The target is a DUF3291 domain-containing protein from Actinomycetota.

Target sequence: MTDTAPAYELAQVNIARLKHPLESAELKDFVDGLDPVNAVADASDGFVWRLRGDSGNATDVPVLGDEWMIVNMSVWRDPEALEAFMYRGLHRELLARRREFFERLQEAVTALWWVPAGHRPAVAEAEDRLLHLRAHGPTPYAFTLRAPFAPGEAAAVSRSA

Starting nanobody, numbered sequentially along the chain: QVQLQESGGGLVQPGGSLRLSCAASGSGLRLYPMGWYRQAPGKQREQVATIFYDGDAYYADSVKGRFTISRDNAKNTVYLQMNSLKPEDTAVYYCNAEDPLDYSEESESWGQGTQVTVSS

Backbone model:
């Protein structure tokens, strides 16, 4: 073993509201891109886990009580690993075209938080973190890449609960 | 947030060229794809081109081969070279910086816009 395993890992949730049905011609390129992009994530350095539904991706997982809303959730070793993934070629193409597929919501749709290593967050946990971020802005409990917090800060908050 | 300032718009004849510039300031700029959007009267704002920090670029089909997006990271400036302009390119052009992980209004930064008019 060349390195000590981390005590904490970074959870990320992203939600998106579809403009059209998943089966529509308008969303074909998005749907076709899911398995290739997930395969790139799965093979990325620092990837730990992602949420999967019965289909092998998360498009069939309910979130926030909105049938047009989809969820994408994953766990990464650290913020640098997540950042490296987001610049991968297939992910970049879908990012550049996201206005074709999704409604632009007014409030934040992505939250980051630290979890103990080995923890696999449920959708309800992610919803709580996202709603907290929307209500309070970035805190050690829920934050963004632009306003990051260290795992030690998150551990202190968790123990106070 | 980032602050964005566009320049370079104007009136040009069909077939002509213009170069738009967008100066950016703020923290974490390397994390943000930057791009150009346009809005014609009575229409929704539409994507024109997006460029990542390393220069990788994406274009709308309507402008491929005619427009080129580029960035100068030392100056934090993004450019849109528009060649072979057509009347349908007439619009207000907006510079944009988006959070790659958060597609929401509160995560986006927009410039004030610069008018491009293509007419004889």
């Amino acid at each position: 073993m060349t390195d000590t395993a981390p005590a904490y890992e970074l959870a990320q949730v992203n939600i998106a509201r579809l403009k059209h049905p998943l089966e529509s011609a308008e969303l074909k390129d998005f749907v076709d891109g899911l398995d290739p992009v997930n395969a790139v994530a799965d093979a990325s350095d620092g990837f730990v886990w992602r949420l999967r539904g019965d289909s092998g991706n998360a498009t069939d997982v309910p979130v926030l009580g909105d049938e047009w809303m989809i969820v994408n959730m994953s766990v990464w070793r650290d913020p640098e690993a997540l950042e490296a993934f987001m610049y991968r070629g297939l992910h970049r193409e879908l990012l550049a075209r996201r206005r074709e597929f999704f409604e632009r919501l007014q409030e934040a749709v992505t939250a980051l938080w630290w979890v103990p290593a080995g923890h696999r967050p449920a959708v309800a946990e992610a919803e709580d973190r996202l709603l907290h971020l929307r209500a309070h802005g970035p805190t050690p409990y829920a934050f963004t890449l632009r306003a990051p917090f260290a795992p030690g800060e998150a551990a202190a908050v968790s123990r106070s609960a | 947030q980032v602050q964005l300032q566009e320049s370079g718009g104007g009136l040009v004849q069909p077939g002509g060229s213009l170069r738009l510039s967008c100066a950016a300031s703020g923290s974490g700029l390397r994390l943000y794809p930057m791009g150009w959007y346009r809005q014609a009267p009575g229409k929704q704002r539409e994507q024109v081109a997006t460029i990542f920090y390393d220069g990788d670029a994406y274009y709308a089909d309507s402008v491929k081969g005619r427009f080129t997006i580029s960035r100068d990271n030392a100056k934090n400036t993004v450019y849109l070279q528009m060649n072979s302009l057509k009347p349908e390119d007439t619009a207000v052009y907006y510079c944009n910086a988006e959070d790659p992980l958060d597609y929401s209004e509160e995560s986006e930064s927009w410039g004030q816009g610069t008018q491009v008019t293509v007419s004889s």

Every structure here, and every gain, loss or tie in binding, is a computational estimate rather than a measurement.

Could S107D, in CDR3, boost the binder's affinity for the target?

Prediction: No, it likely reduces binding. S107 hydrogen-bonds through its backbone to target R146. Aspartate might seem a natural partner for arginine, but the candidate has no reliable modelled pose, leaving the cause unclear.

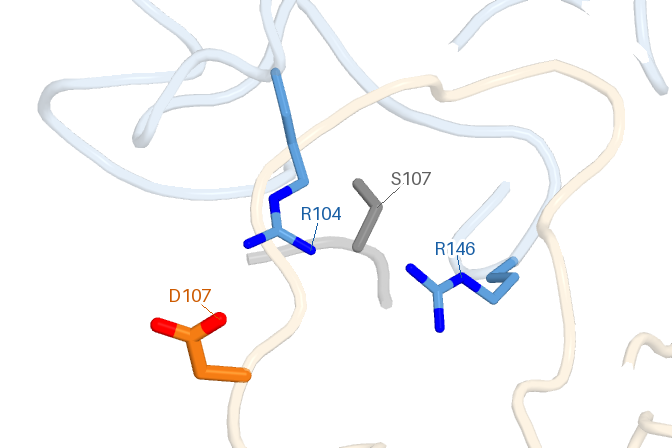
S107D overlaid on the parent's pose near target R104 and R146, with the old side chain gray, the new one orange and target residues blue. Each close-up shows one of several predicted models, with close polar atoms joined by dashes; the text follows the consensus of the predictions, so the two can differ.

In what direction, if any, would D56Y in CDR2 move binding?

Prediction: Upward. D56 forms a salt bridge with R92 on a target helix, whereas tyrosine lies against both R92 and E93. Its broad ring may repay the lost charge pair, even as binder L101 and D102 shed some contacts. This candidate becomes the parent, the design on which further substitutions are made.

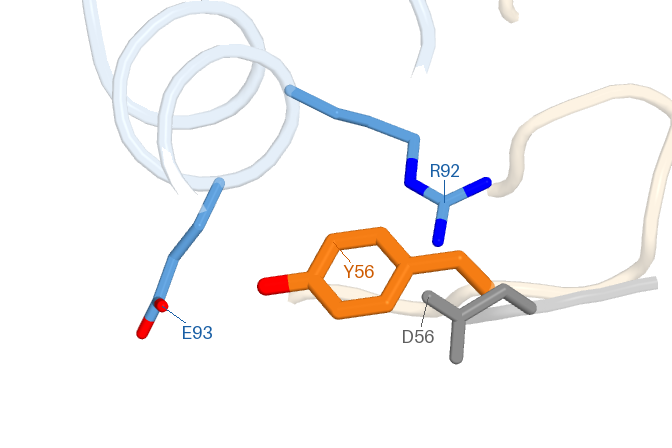
D56Y beside target R92 and E93.

Would the Y56H candidate bind more weakly than the parent, or more strongly?

Prediction: Probably neither; roughly equal. Histidine loses target E93 but still rests against R92 and adds a hydrogen bond to it, apparently an even trade. Y56 stays.

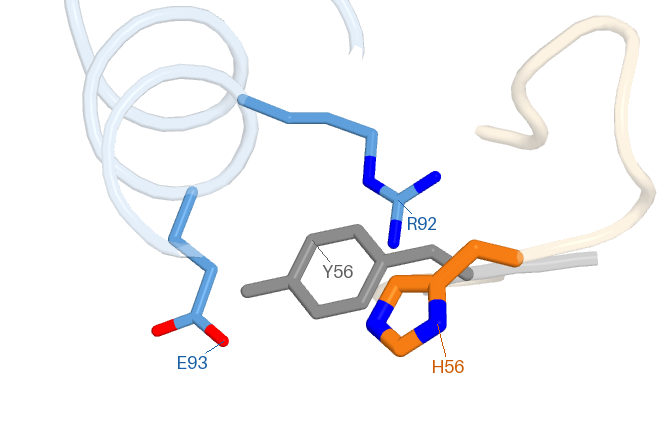
Y56H beside target R92 and E93.

What verdict would you give D54W/E98Q/S104Q?

Prediction: Very unfavourable; binding drops sharply. In the parent, CDR2's D54 pairs with target R92, CDR3's E98 pairs with target R98, R99 and R104, and S104 has no lasting contact. The candidate finds no dependable pose. Removing two acids that face arginines is a plausible cause, though no substitution can be blamed alone.

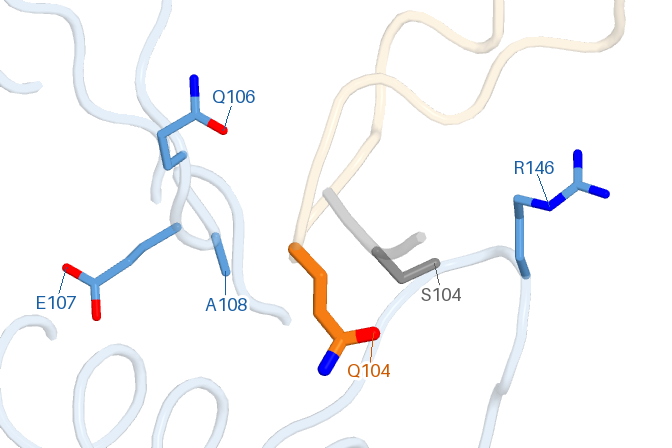
S104Q near target Q106, E107, A108 and R146.

Is binding preserved, improved or reduced following Y56Q?

Prediction: Reduced. Like histidine, glutamine touches target R92 and hydrogen-bonds to it while losing E93. Their different outcomes suggest that a flat ring suits this spot better than a flexible amide.

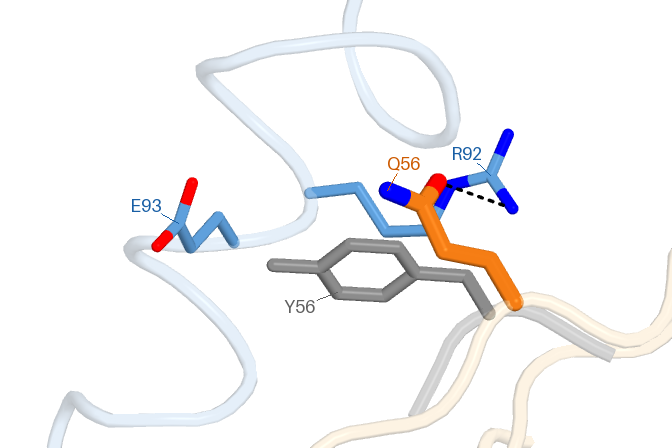
Y56Q beside target R92 and E93.

Could F52Y, in CDR2, strengthen binding?

Prediction: No, it likely weakens it. F52 nestles against target Y87, R92 and A96, but tyrosine keeps only R92. The added hydroxyl may fit poorly into this partly nonpolar patch.

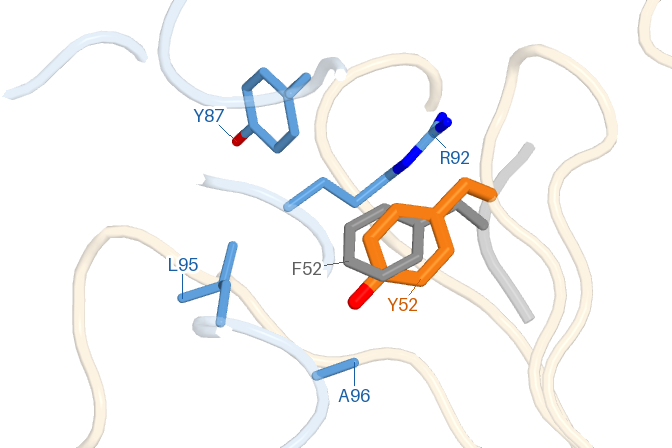
F52Y among target Y87, R92, L95 and A96.

Which way, if any, would F52L/L101K/Y103S move binding?

Prediction: Steeply downward. Besides F52's contacts, the parent has CDR3's L101 against target M86 and Y87, with a backbone hydrogen bond to T110, and Y103 against target V109. No credible pose emerges for the candidate. Losing two rings and putting a charge on a hydrophobic surface could each contribute.

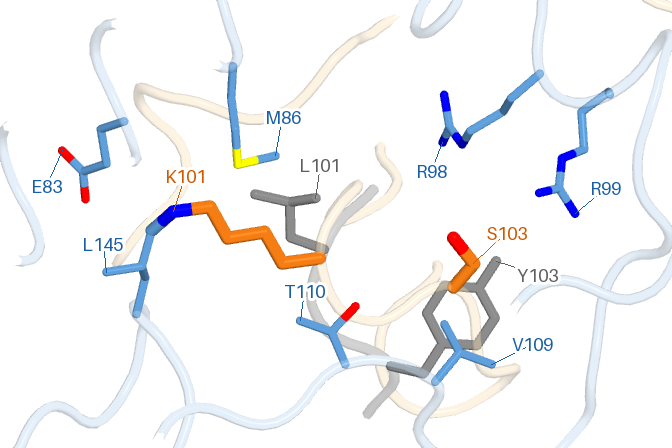
L101K and Y103S near target M86, R98, V109 and T110.

Would the Y56G candidate bind more weakly than the parent, or more strongly?

Prediction: More weakly, most likely. With no side chain, glycine only grazes target R92 and leaves E93. Gains elsewhere, including a hydrogen bond from the binder's framework Y37 to target R99, apparently cannot replace the ring.

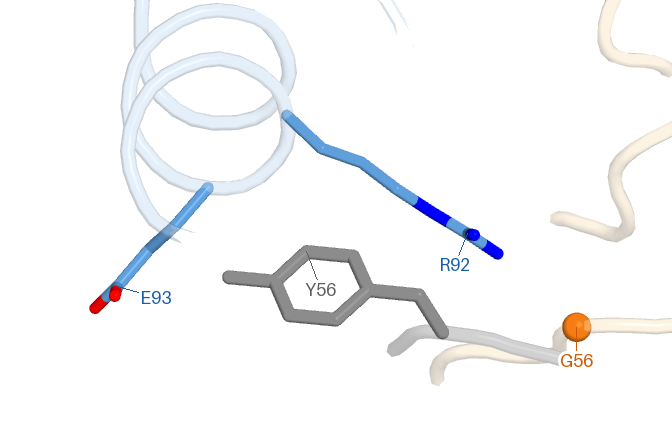
Y56G beside target R92 and E93.

What is your verdict on G28L, in CDR1?

Prediction: Favourable; binding goes up. G28 has no persistent contact, while leucine reaches R146 in a target loop. Arginine's long side chain offers packing surface as well as charge, which probably explains the gain. The new parent carries L28 and Y56.

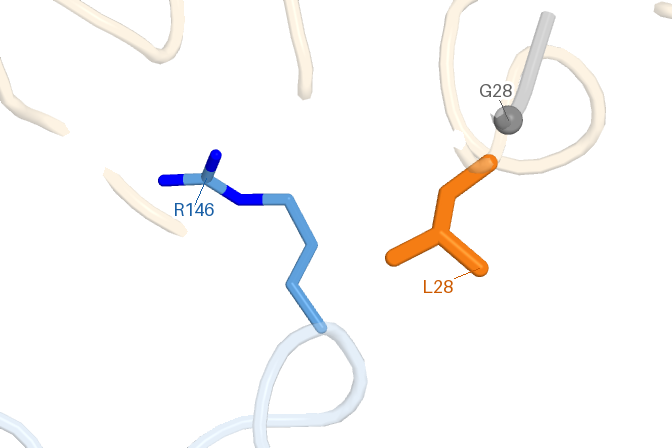
G28L beside target R146.

Is binding preserved, improved or reduced when Y56D restores the original residue?

Prediction: Reduced. Where tyrosine covers target R92 and E93, aspartate now merely brushes R92. Other contacts shift both ways, and binder R30 loses its salt bridge to target E83. The ring again seems preferable.

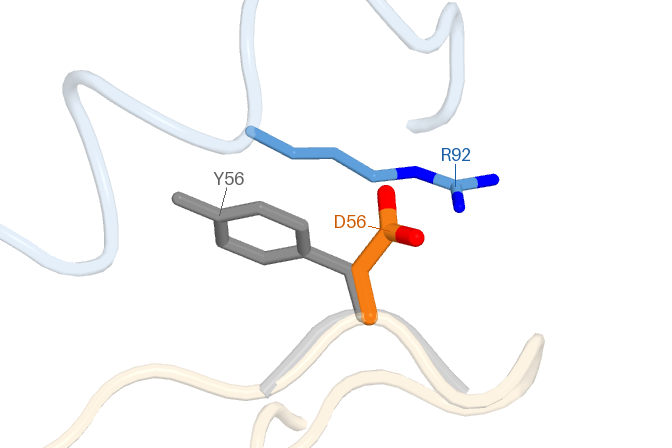
Y56D near target R92, with the parent overlaid on the new pose.

Could Y56D/D99P/P100I boost affinity?

Prediction: No, it likely lowers it. D56 forms a salt bridge with target R92. In CDR3, P100 touches target L95 and R98, whereas I100 touches M86, Y87 and L95. P99 still meets target R146, but lacks D99's salt bridge to it and hydrogen bond to Y87. Those losses, with that of the Y56 ring, may outweigh the new packing.

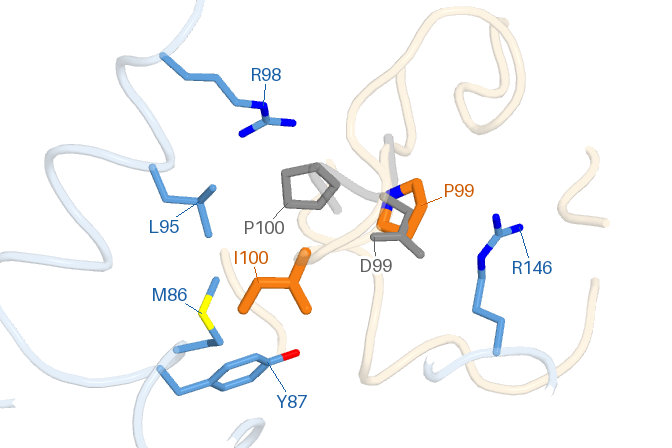
P100I and D99P near target M86, Y87, L95, R98 and R146.

In what direction, if any, would D54W/D102E/E108W move binding?

Prediction: Far downward. The parent's D54, D102 and E108 form salt bridges with target R92, R146 and R104, respectively. The candidate swaps two of these acids for bulky rings, lengthens the third, and has no trustworthy pose. Lost charge pairing is a reasonable suspect, but the individual effects are unresolved.

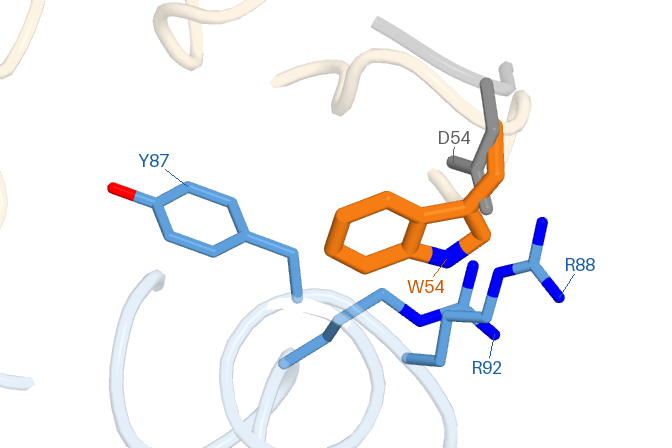
D54W overlaid on the parent's pose near target Y87, R88 and R92.

Would the P100T candidate bind more weakly than the parent, or more strongly?

Prediction: More weakly, most likely. Threonine keeps proline's contact with target L95 and hydrogen-bonds to Y87, but leaves R98, and binder E98 loses its salt bridge to target R99. A polar group may be a poor exchange here for proline's rigid, nonpolar ring.

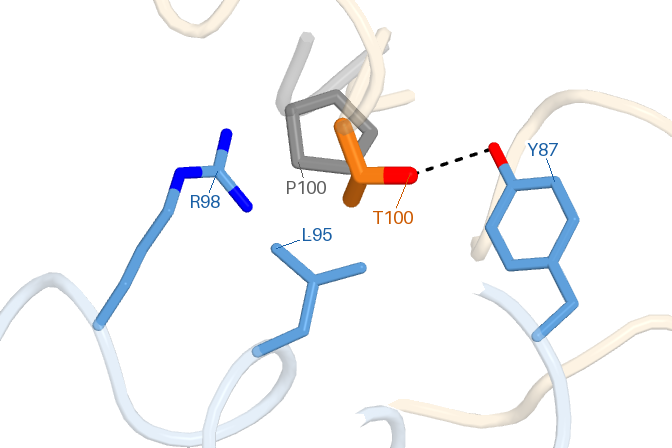
P100T near target Y87, L95 and R98.

What verdict would you give Y56S?

Prediction: Strongly unfavourable; binding falls a long way. Serine is too small to span target R92 and E93 as tyrosine does, and no convincing pose is found. The contacts do not explain why it fares worse than glycine.

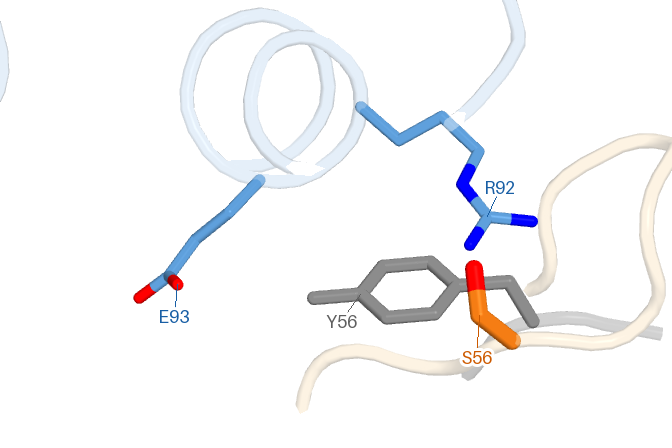
Y56S overlaid on the parent's pose beside target R92 and E93.

Is binding preserved, improved or reduced following P100E?

Prediction: Greatly reduced. Glutamate stays against target L95 and turns proline's R98 contact into a salt bridge. However, binder E98 loses its bridge to target R99, and framework Q47 its hydrogen bond to the backbone of target A96. A charge beside L95 may cost more than the new pairing returns.

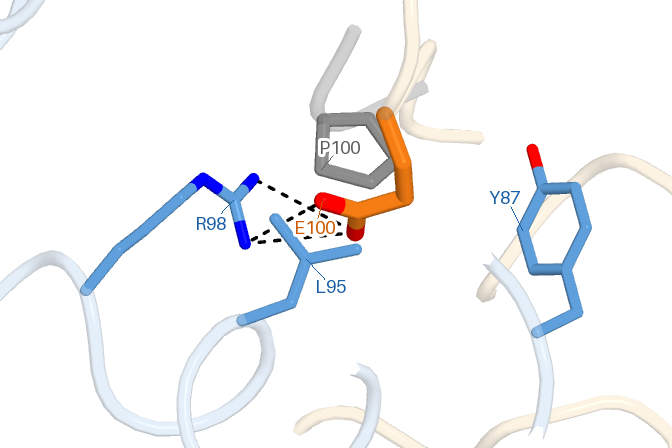
P100E near target Y87, L95 and R98.

Could P33L/Y56D/P100I strengthen binding?

Prediction: Yes, it likely strengthens it greatly. In CDR1, P33 rests on target Y87, while L33 only skims L95 and R98. D56 trades the ring's contact with target E93 for a salt bridge to R92. I100 leaves target L95 to settle against M86 and Y87, and its backbone hydrogen-bonds to R98, as does that of D99.

Y56D alone is predicted to weaken binding, so the gain probably involves P33L, P100I or the combination. The earlier candidate with D56 and I100 also had P99 and P33, so we cannot separate the value of keeping D99 from that of adding L33. All three substitutions pass into the new parent.

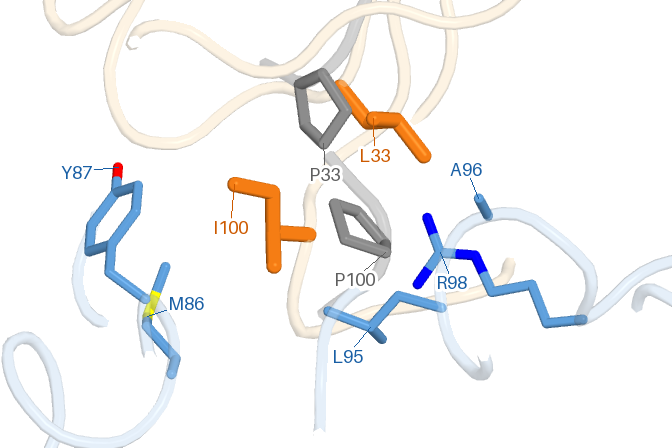
P100I and P33L near target M86, Y87, L95, A96 and R98.

In what direction, if any, would L28Y move binding?

Prediction: No direction; it stays about level. Tyrosine leans on target R146 as leucine does, and added contacts from binder L31, Y32 and I100 bring no clear benefit. Either side chain seems to supply enough surface, and L28 stays.

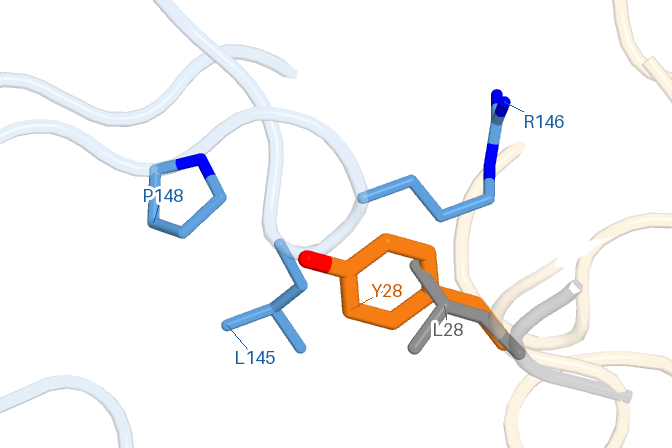
L28Y near target L145, R146 and P148.

The best design overall is therefore the P33L/Y56D/P100I candidate, predicted to bind far better than the starting nanobody. With position 56 back to aspartate, it differs from the start by G28L/P33L/P100I.

Final sequence: QVQLQESGGGLVQPGGSLRLSCAASGSLLRLYLMGWYRQAPGKQREQVATIFYDGDAYYADSVKGRFTISRDNAKNTVYLQMNSLKPEDTAVYYCNAEDILDYSEESESWGQGTQVTVSS

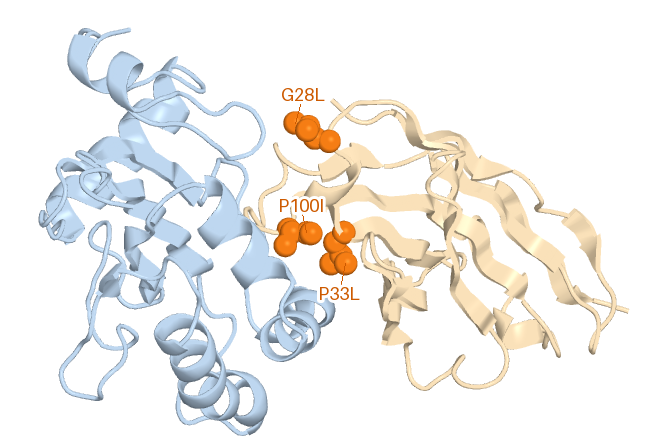
The final complex, with the target pale blue, the binder pale orange and side chains that differ from the start as orange spheres.

So what does this target want? The predictions favour acids facing its arginines: binder D54 and D56 at R92, E98 at R98 and R99, D99 at R146, and E108 at R99 and R104. They also favour a nonpolar centre, with binder F52 against target R92 and L95, I100 against M86 and Y87, and L101 against M86 and L145. Further along CDR3, Y103 lies across target R98, R99 and F102 through R104, while D102, E105 and E106 hydrogen-bond to the target's backbone.

At the binder's edges, the predictions favour leucine or tyrosine at 28 to cover target R146. Position 56 prefers a ring when changed alone, although aspartate serves in the best design, alongside L33 and I100. The models argue against glycine, serine or glutamine at 56, tyrosine at 52, threonine or glutamate at 100, aspartate at 107, and removing several acids or large hydrophobic side chains at once. Even on this arginine-rich surface, an extra acid is no guarantee of better predicted binding.